Designing a nanobody against an HTH iclR-type domain-containing protein

The target is an HTH iclR-type domain-containing protein from Bacillota: MNGEGTKTIVRSVARALDIVYFIANADQAPSFTAIQKETGIPKSSLSNLLKELVYREYIEYDSVHKGYRAGRTLIVLSATIINKKDINHLFSIQKKFTI

The starting nanobody, numbered sequentially along its chain, is: EVQLVESGGGVVQPGGSLRLSCAASGFIFRLYAMYWYRQAAGIERELIASIGMYGQTNYVDSVKGRFTISRDNSENTMYLQMNSLRAEDTGLYYCARRRYIRTGSWGGGGGVEDYWGQGTLVTVSS

This is the structural model for those sequences.
Amino acid sequence: MNGEGTKTIVRSVARALDIVYFIANADQAPSFTAIQKETGIPKSSLSNLLKELVYREYIEYDSVHKGYRAGRTLIVLSATIINKKDINHLFSIQKKFTI
Amino acid sequence: EVQLVESGGGVVQPGGSLRLSCAASGFIFRLYAMYWYRQAAGIERELIASIGMYGQTNYVDSVKGRFTISRDNSENTMYLQMNSLRAEDTGLYYCARRRYIRTGSWGGGGGVEDYWGQGTLVTVSS
């Protein structure tokens, strides 16, 4: 699938998702400069994207190490998704009335 | 494990062309800027071209207009098309990906802690 490399329908959403995925997979918390060099996003645009992601706690800024790491929203959301699958699997014989 | 494997080097006459490839594995390729470096005998590796996550390219002045970096995310492969080759282009060509470490080594890249291929030799014979 080459859709992302050749066609992007909503650029800001694609960038935000890719940045989150990049930060979550980084060995060490990447700095603003590291993210800028990887993405090539202009400084002002990248600053706005990162601020929004920090505000929503998808990422967090470590002021001691001056880098970004995955935020608690990702952990909570992932746990919620996994827990729902486990609940649905456990109750697959007894389907809940109001799913 | 991150692996980078260069290929496509060879011997060419001045004015000739070569296309280098860098096959990547062990990471989500589309999420990383990729880099070409070269190393002439007796000289440190020099950055010559880069391509970012979204295809943005940069070149050093000595190769602008002659070299074209590209990537194919579906094949996890980066390319360097080298045209109008000159004797000074002779050297070992490496592809690289940055490695982020706790010490903040993002100062300029090109360090031993980055991920490197083994290199492919380009010889421009007179």
């Amino acid at each position: 699938m080459n859709g992302e490399g050749t066609k992007t329908i909503v650029r800001s959403v694609a960038r935000a998702l890719d940045i989150v995925y990049f930060i979550a997979n980084a060995d060490q918390a990447p700095s603003f400069t590291a993210i800028q060099k990887e993405t090539g996003i202009p400084k002002s645009s990248l600053s706005n994207l990162l601020k929004e992601l920090v505000y929503r706690e998808y990422i967090e800024y470590d002021s001691v190490h001056k880098g970004y790491r995955a935020g608690r929203t990702l952990i909570v959301l992932s746990a919620t998704i996994i827990n729902k699958k486990d609940i649905n699997h456990l109750f697959s014989i007894q389907k809940k009335f109001t799913i | 494990e991150v692996q980078l494997v260069e290929s496509g080097g060879g011997v060419v006459q001045p004015g000739g062309s070569l296309r280098l490839s860098c096959a990547a594995s062990g990471f989500i390729f589309r999420l990383y800027a990729m880099y070409w470096y070269r190393q002439a005998a007796g000289i440190e590796r020099e950055l010559i071209a880069s391509i970012g996550m979204y295809g943005q390219t940069n070149y050093v002045d000595s190769v602008k207009g002659r070299f074209t970096i590209s990537r194919d995310n579906s094949e996890n492969t980066m390319y360097l098309q080298m045209n109008s080759l000159r004797a000074e282009d002779t050297g070992l060509y490496y592809c690289a990906r940055r490695r982020y470490i706790r010490t903040g080594s993002w100062g300029g890249g090109g360090g031993v802690e980055d991920y490197w291929g083994q290199g492919t030799l380009v010889t421009v014979s007179s």

All structures and outcomes here are computed predictions, not laboratory measurements.

1. Q: Binder G52 in CDR2 grazes target E38, and W106 in CDR3 rests on target A34. Should G to A at position 52, with W to D at position 106, be avoided? A: No, the pair boosts predicted binding, and this candidate becomes the parent sequence. A52 lightly touches target K37 through G40, while D106 has no lasting partner. Binder Q56 moves its hydrogen bond from the backbone of target T39 to that of G40. The tryptophan's packing seems dispensable, though neither change can be credited alone.

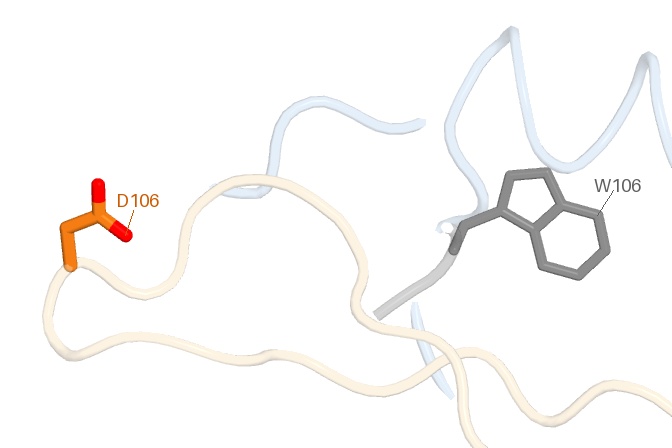
W to D at position 106, with the old binder overlaid on the new pose, old side chain gray and new orange; target residues, blue elsewhere, are too distant to draw. The close-ups each come from a single predicted structure, whose polar contacts are dashed; the text follows the consensus of the predictions, so the two can differ.

2. Q: Binder L31 in CDR1 lies against target D18 and Y21, and I101 brushes target Q28. Will L to Y at position 31, with I to Q at position 101, let the modelled binder engage more strongly? A: No, far less strongly, so the parent sequence stays. No reliable pose emerges, perhaps because tyrosine is too bulky for leucine's place against the target helix.

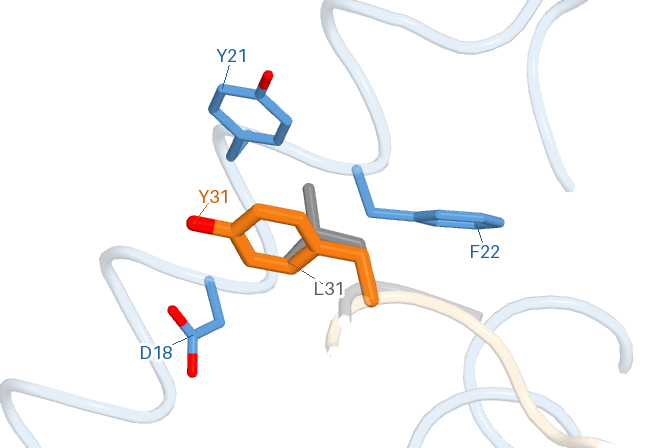
L to Y at position 31, beside target D18, Y21 and F22.

3. Q: Binder M53 contacts target E38 and T39, while Y54 hydrogen-bonds to target D18 and nestles against R15, T39 and I41. True or false: M to H at position 53, with Y to D at position 54, would cost predicted binding. A: True, much is lost, and the candidate is dropped. The binder cannot be placed with confidence. Aspartate plausibly sacrifices the ring's packing and repels target D18.

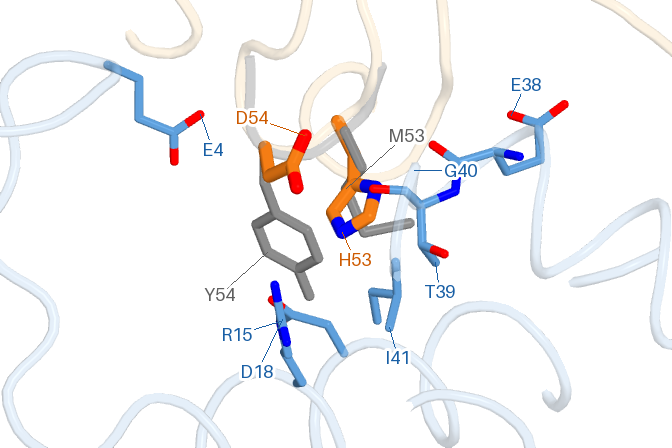
M to H at position 53 and Y to D at position 54, overlaid on the earlier pose near target R15, D18, E38 and T39.

4. Q: Binder T103 and D114, both in CDR3, have no stable target contacts. Does T to S at position 103, with D to F at position 114, make a weaker predicted binder? A: No, a much stronger one, which becomes the parent sequence. S103 hydrogen-bonds to target Q28 through both backbone and side chain, and sits against A29 while bonding to its backbone. F114 finds no steady partner. The smaller serine may let the loop settle closer, although its effect is not isolated.

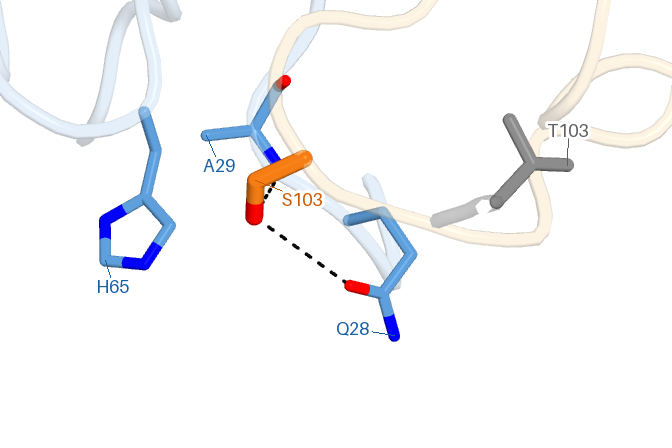
T to S at position 103, with the old binder overlaid on the new pose near target Q28, A29 and H65.

5. Q: Binder Y100 leans on target A34 and E38, hydrogen-bonding to the latter, and I101 grazes target Q28. Should Y to R at position 100, with I to V at position 101, be avoided? A: Yes, predicted binding drops sharply. The pose shifts, leaving R100 just brushing target Q28 and V101 against F22 and P30. Binder R98 gains a salt bridge to target E38, and binder R102 a hydrogen bond to target Q28, but these apparently cannot replace the tyrosine's contacts.

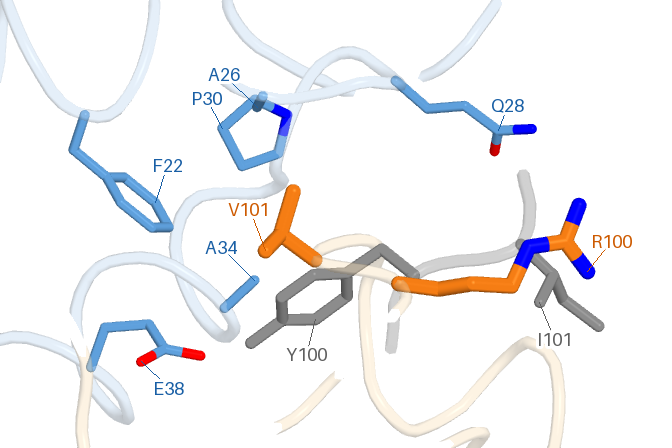
Y to R at position 100 and I to V at position 101, near target F22, Q28, P30, A34 and E38.

6. Q: In the unchanged parent sequence, Y100 holds target A34 and E38, and D106 skims target S31 and T33. Will Y to K at position 100, with D to W at position 106, strengthen predicted engagement? A: No, it is far weaker. K100 only grazes target Q28, and the restored tryptophan makes no lasting contact. Although target E38 is acidic, a flexible positive side chain seems a poor substitute for the ring.

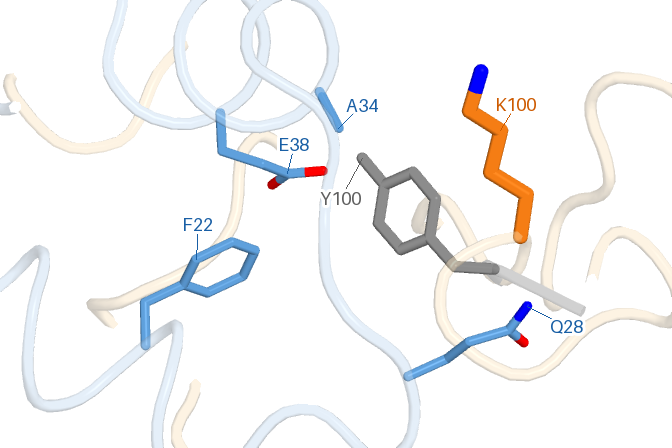
Y to K at position 100, near target F22, Q28, A34 and E38.

7. Q: Binder M53 and Y100 both press on target E38. True or false: M to N at position 53, with Y to L at position 100, would cost predicted binding. A: True, and the loss is large. N53 keeps the backbone hydrogen bond to target E38 but packs only against T39. L100 touches target Q28, P30 and A34, but has no hydroxyl to offer E38. A looser hold on that glutamate is the likely cause.

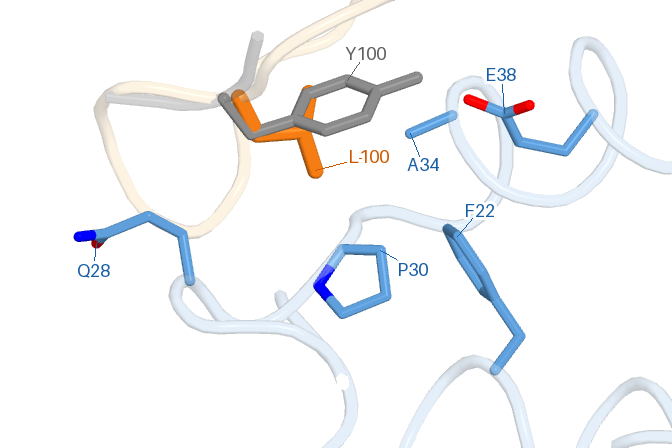
Y to L at position 100, near target Q28, P30, A34 and E38.

8. Q: Binder Q56 hydrogen-bonds to the backbone of target T39 and G40, and the backbone of binder S105 bonds to target S31. Does Q to Y at position 56, with S to I at position 105, weaken the binder in the model? A: Yes, it is predicted to be weaker. Y56 stays against target G40 and bonds to R15, while I105 loses steady contact. One new hydrogen bond probably fails to repay those given up.

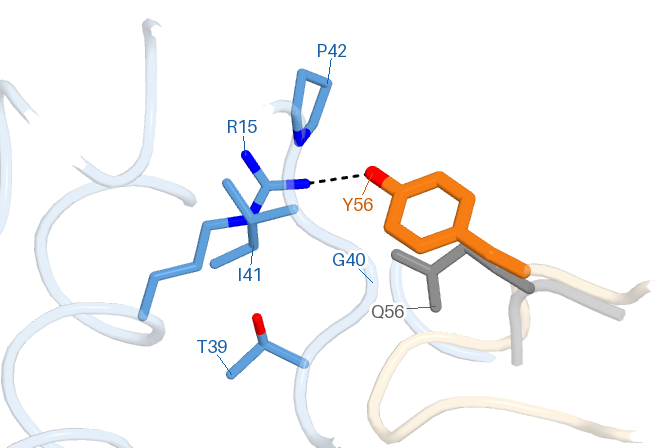
Q to Y at position 56, near target R15, T39 and G40.

9. Q: Binder M53 rests on target E38 and T39, and Y54 on target R15, D18, T39 and I41. Should M to Y at position 53, with Y to R at position 54, be avoided? A: Yes, computed binding falls steeply, with no dependable pose. Arginine could pair with target D18, but may be repelled by R15, and the new tyrosine may crowd the site.

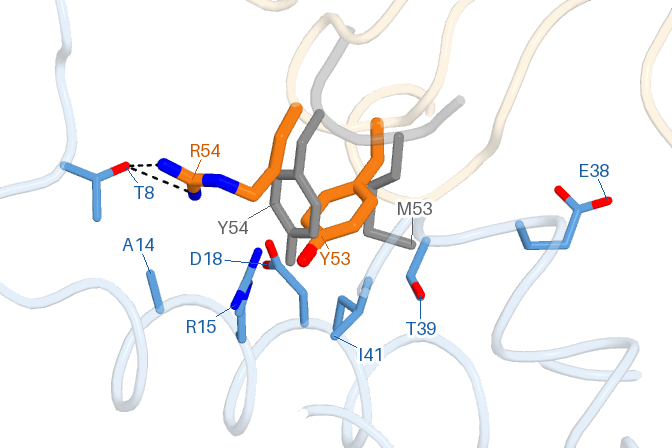
M to Y at position 53 and Y to R at position 54, near target R15, D18, E38 and T39.

10. Q: Binder Q56 bonds to the target backbone at T39 and G40, and R102 lightly touches target Q28. Will Q to N at position 56, with R to Y at position 102, give a stronger predicted hold? A: No, a weaker one. Y102 lies against target Q28 and H65 and bonds to the A29 backbone, while N56 keeps only the bond to target G40. Asparagine may be too short, outweighing the added contacts.

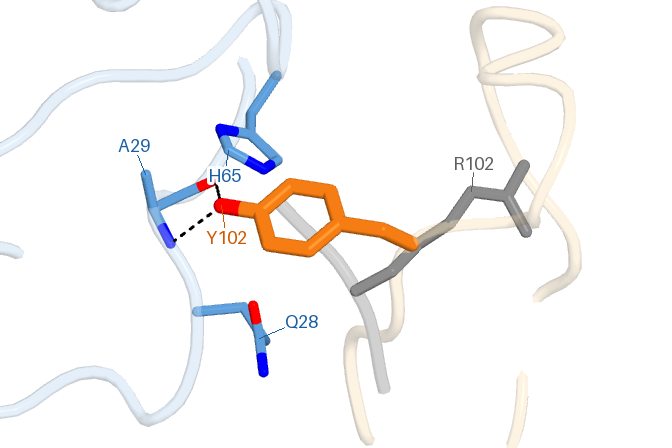
R to Y at position 102, near target Q28, A29 and H65.

11. Q: Binder I28 sits against target Y21, and I101 brushes target Q28. True or false: I to V at position 28, with I to M at position 101, would cost modelled binding. A: True, some is lost. V28 scarcely reaches target Y21, while M101 keeps the same faint contact. Reduced hydrophobic packing by the shorter valine is a plausible reason.

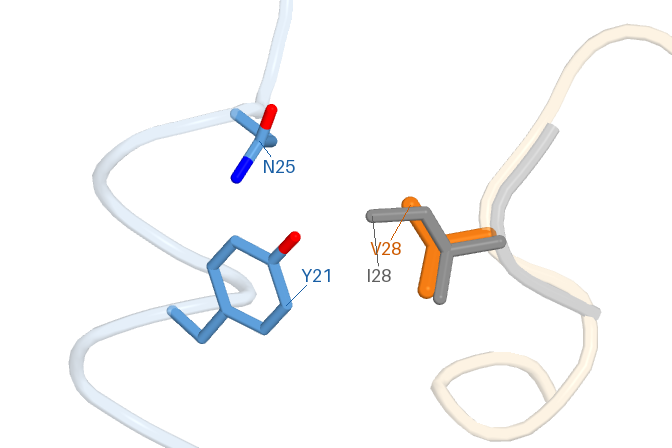
I to V at position 28, near target Y21 and N25.

12. Q: Binder I28 touches target Y21, and R98 lies against target K37 despite their shared positive charge. Does I to R at position 28, with R to Y at position 98, make a weaker predicted binder? A: Yes, much weaker. R28 keeps the packing and adds a hydrogen bond to target Y21, and Y98 still touches K37. Binder Q56 stops packing against target G40, but the contacts hardly explain so large a loss.

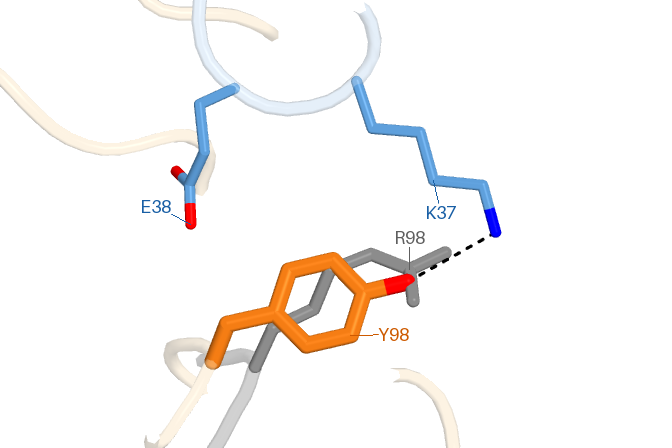
R to Y at position 98, near target K37 and E38.

13. Q: Binder A33 touches target E38 and bonds to it through its own backbone, while A52 skims target K37 through G40. Should A to N at position 33, with A to L at position 52, be avoided? A: Yes, expected binding drops greatly, and the pose becomes uncertain. One or both sites probably lack room for a larger side chain.

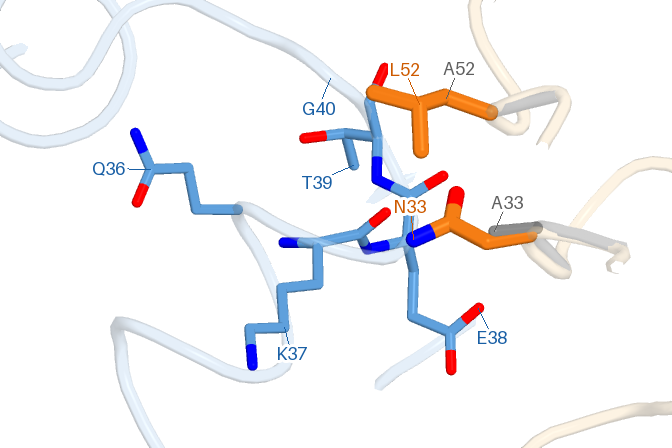
A to N at position 33 and A to L at position 52, overlaid on the earlier pose beside target Q36 through G40.

14. Q: Binder Y54 hydrogen-bonds to target D18, and S103 to target Q28 and A29. Will Y to I at position 54, with S to M at position 103, let the modelled binder engage more strongly? A: No, less strongly. I54 packs broadly and forms a backbone bond with target T39, but loses D18, and M103 touches only target H65. Binder M53 trades packing on target E38 for D18, and binder Q56 stops packing against target G40. The lost hydrogen bonds likely matter.

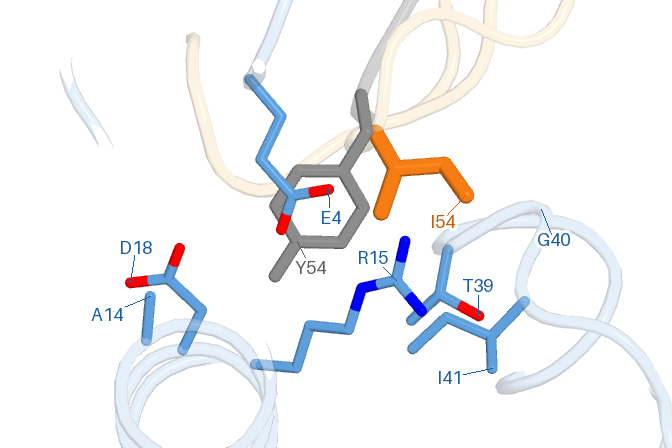
Y to I at position 54, near target E4, R15, D18, T39, G40 and I41.

15. Q: Binder L31 fits against target D18, Y21 and F22, and R98 against target K37. True or false: L to Y at position 31, with R to W at position 98, would cost predicted binding. A: True, a great deal, and no convincing pose is found. Both candidates with Y31 behave this way, suggesting crowding there, though the bulky tryptophan could contribute.

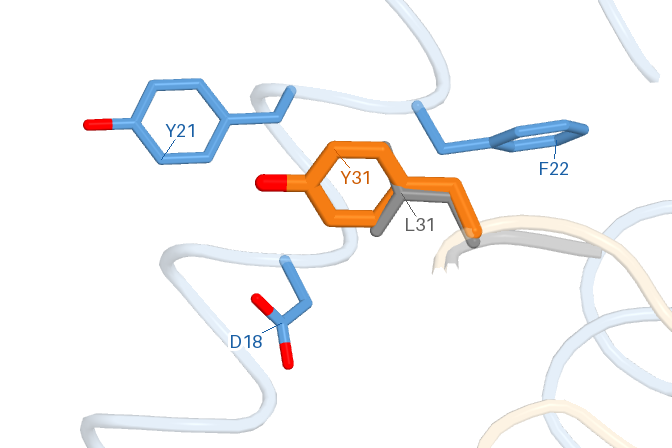
L to Y at position 31, with target D18, Y21 and F22.

16. Q: Binder R30 forms a salt bridge with target D18, which also accepts a hydrogen bond from binder Y54. Does R to L at position 30, with Y to T at position 54, weaken predicted binding? A: Yes, severely, and the binder has no trustworthy placement. Removing both polar partners of target D18 probably undoes an anchor.

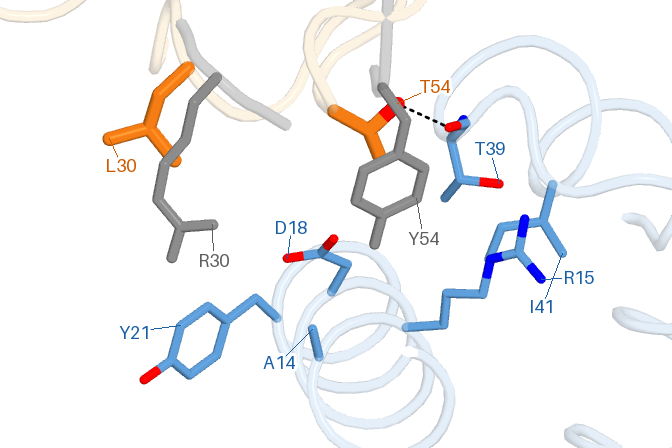
R to L at position 30 and Y to T at position 54, near target R15, D18, Y21, T39 and I41.

The best design is candidate 4, which carries A52, S103, D106 and F114 and is predicted to bind far better than the start: EVQLVESGGGVVQPGGSLRLSCAASGFIFRLYAMYWYRQAAGIERELIASIAMYGQTNYVDSVKGRFTISRDNSENTMYLQMNSLRAEDTGLYYCARRRYIRSGSDGGGGGVEFYWGQGTLVTVSS

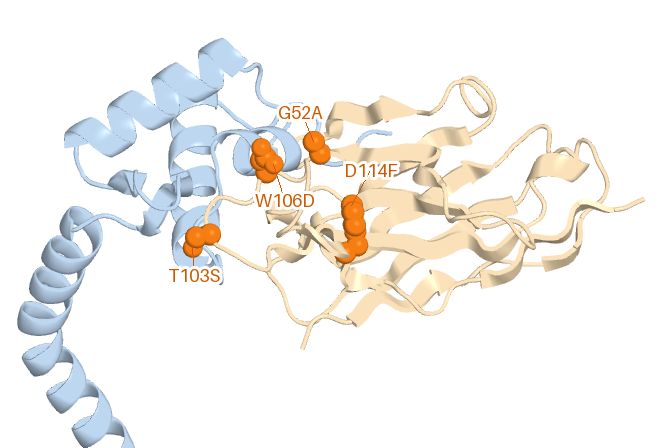
The final complex, with the target pale blue, the binder pale orange and side chains that differ from the start as orange spheres.

The predictions favor a binder that holds both target D18 and E38. Around D18, they prefer binder R30 for a salt bridge and Y54 for its ring and hydroxyl, with aliphatic I28 and L31 against the target's Y21 and F22 patch. Around target E38, they prefer binder Y100 and M53, with small residues at positions 33 and 52. The target's loops offer hydrogen bonds, suiting a long amide at binder position 56 for T39 and G40, and the compact binder stretch S103, G104 and S105 for Q28, A29 and S31.

They disfavor replacing binder Y54 or Y100, shortening I28 or Q56, enlarging the two alanines, and putting aromatic rings at positions 31 or 98. Because every candidate pairs two changes, these single-position preferences remain inferences.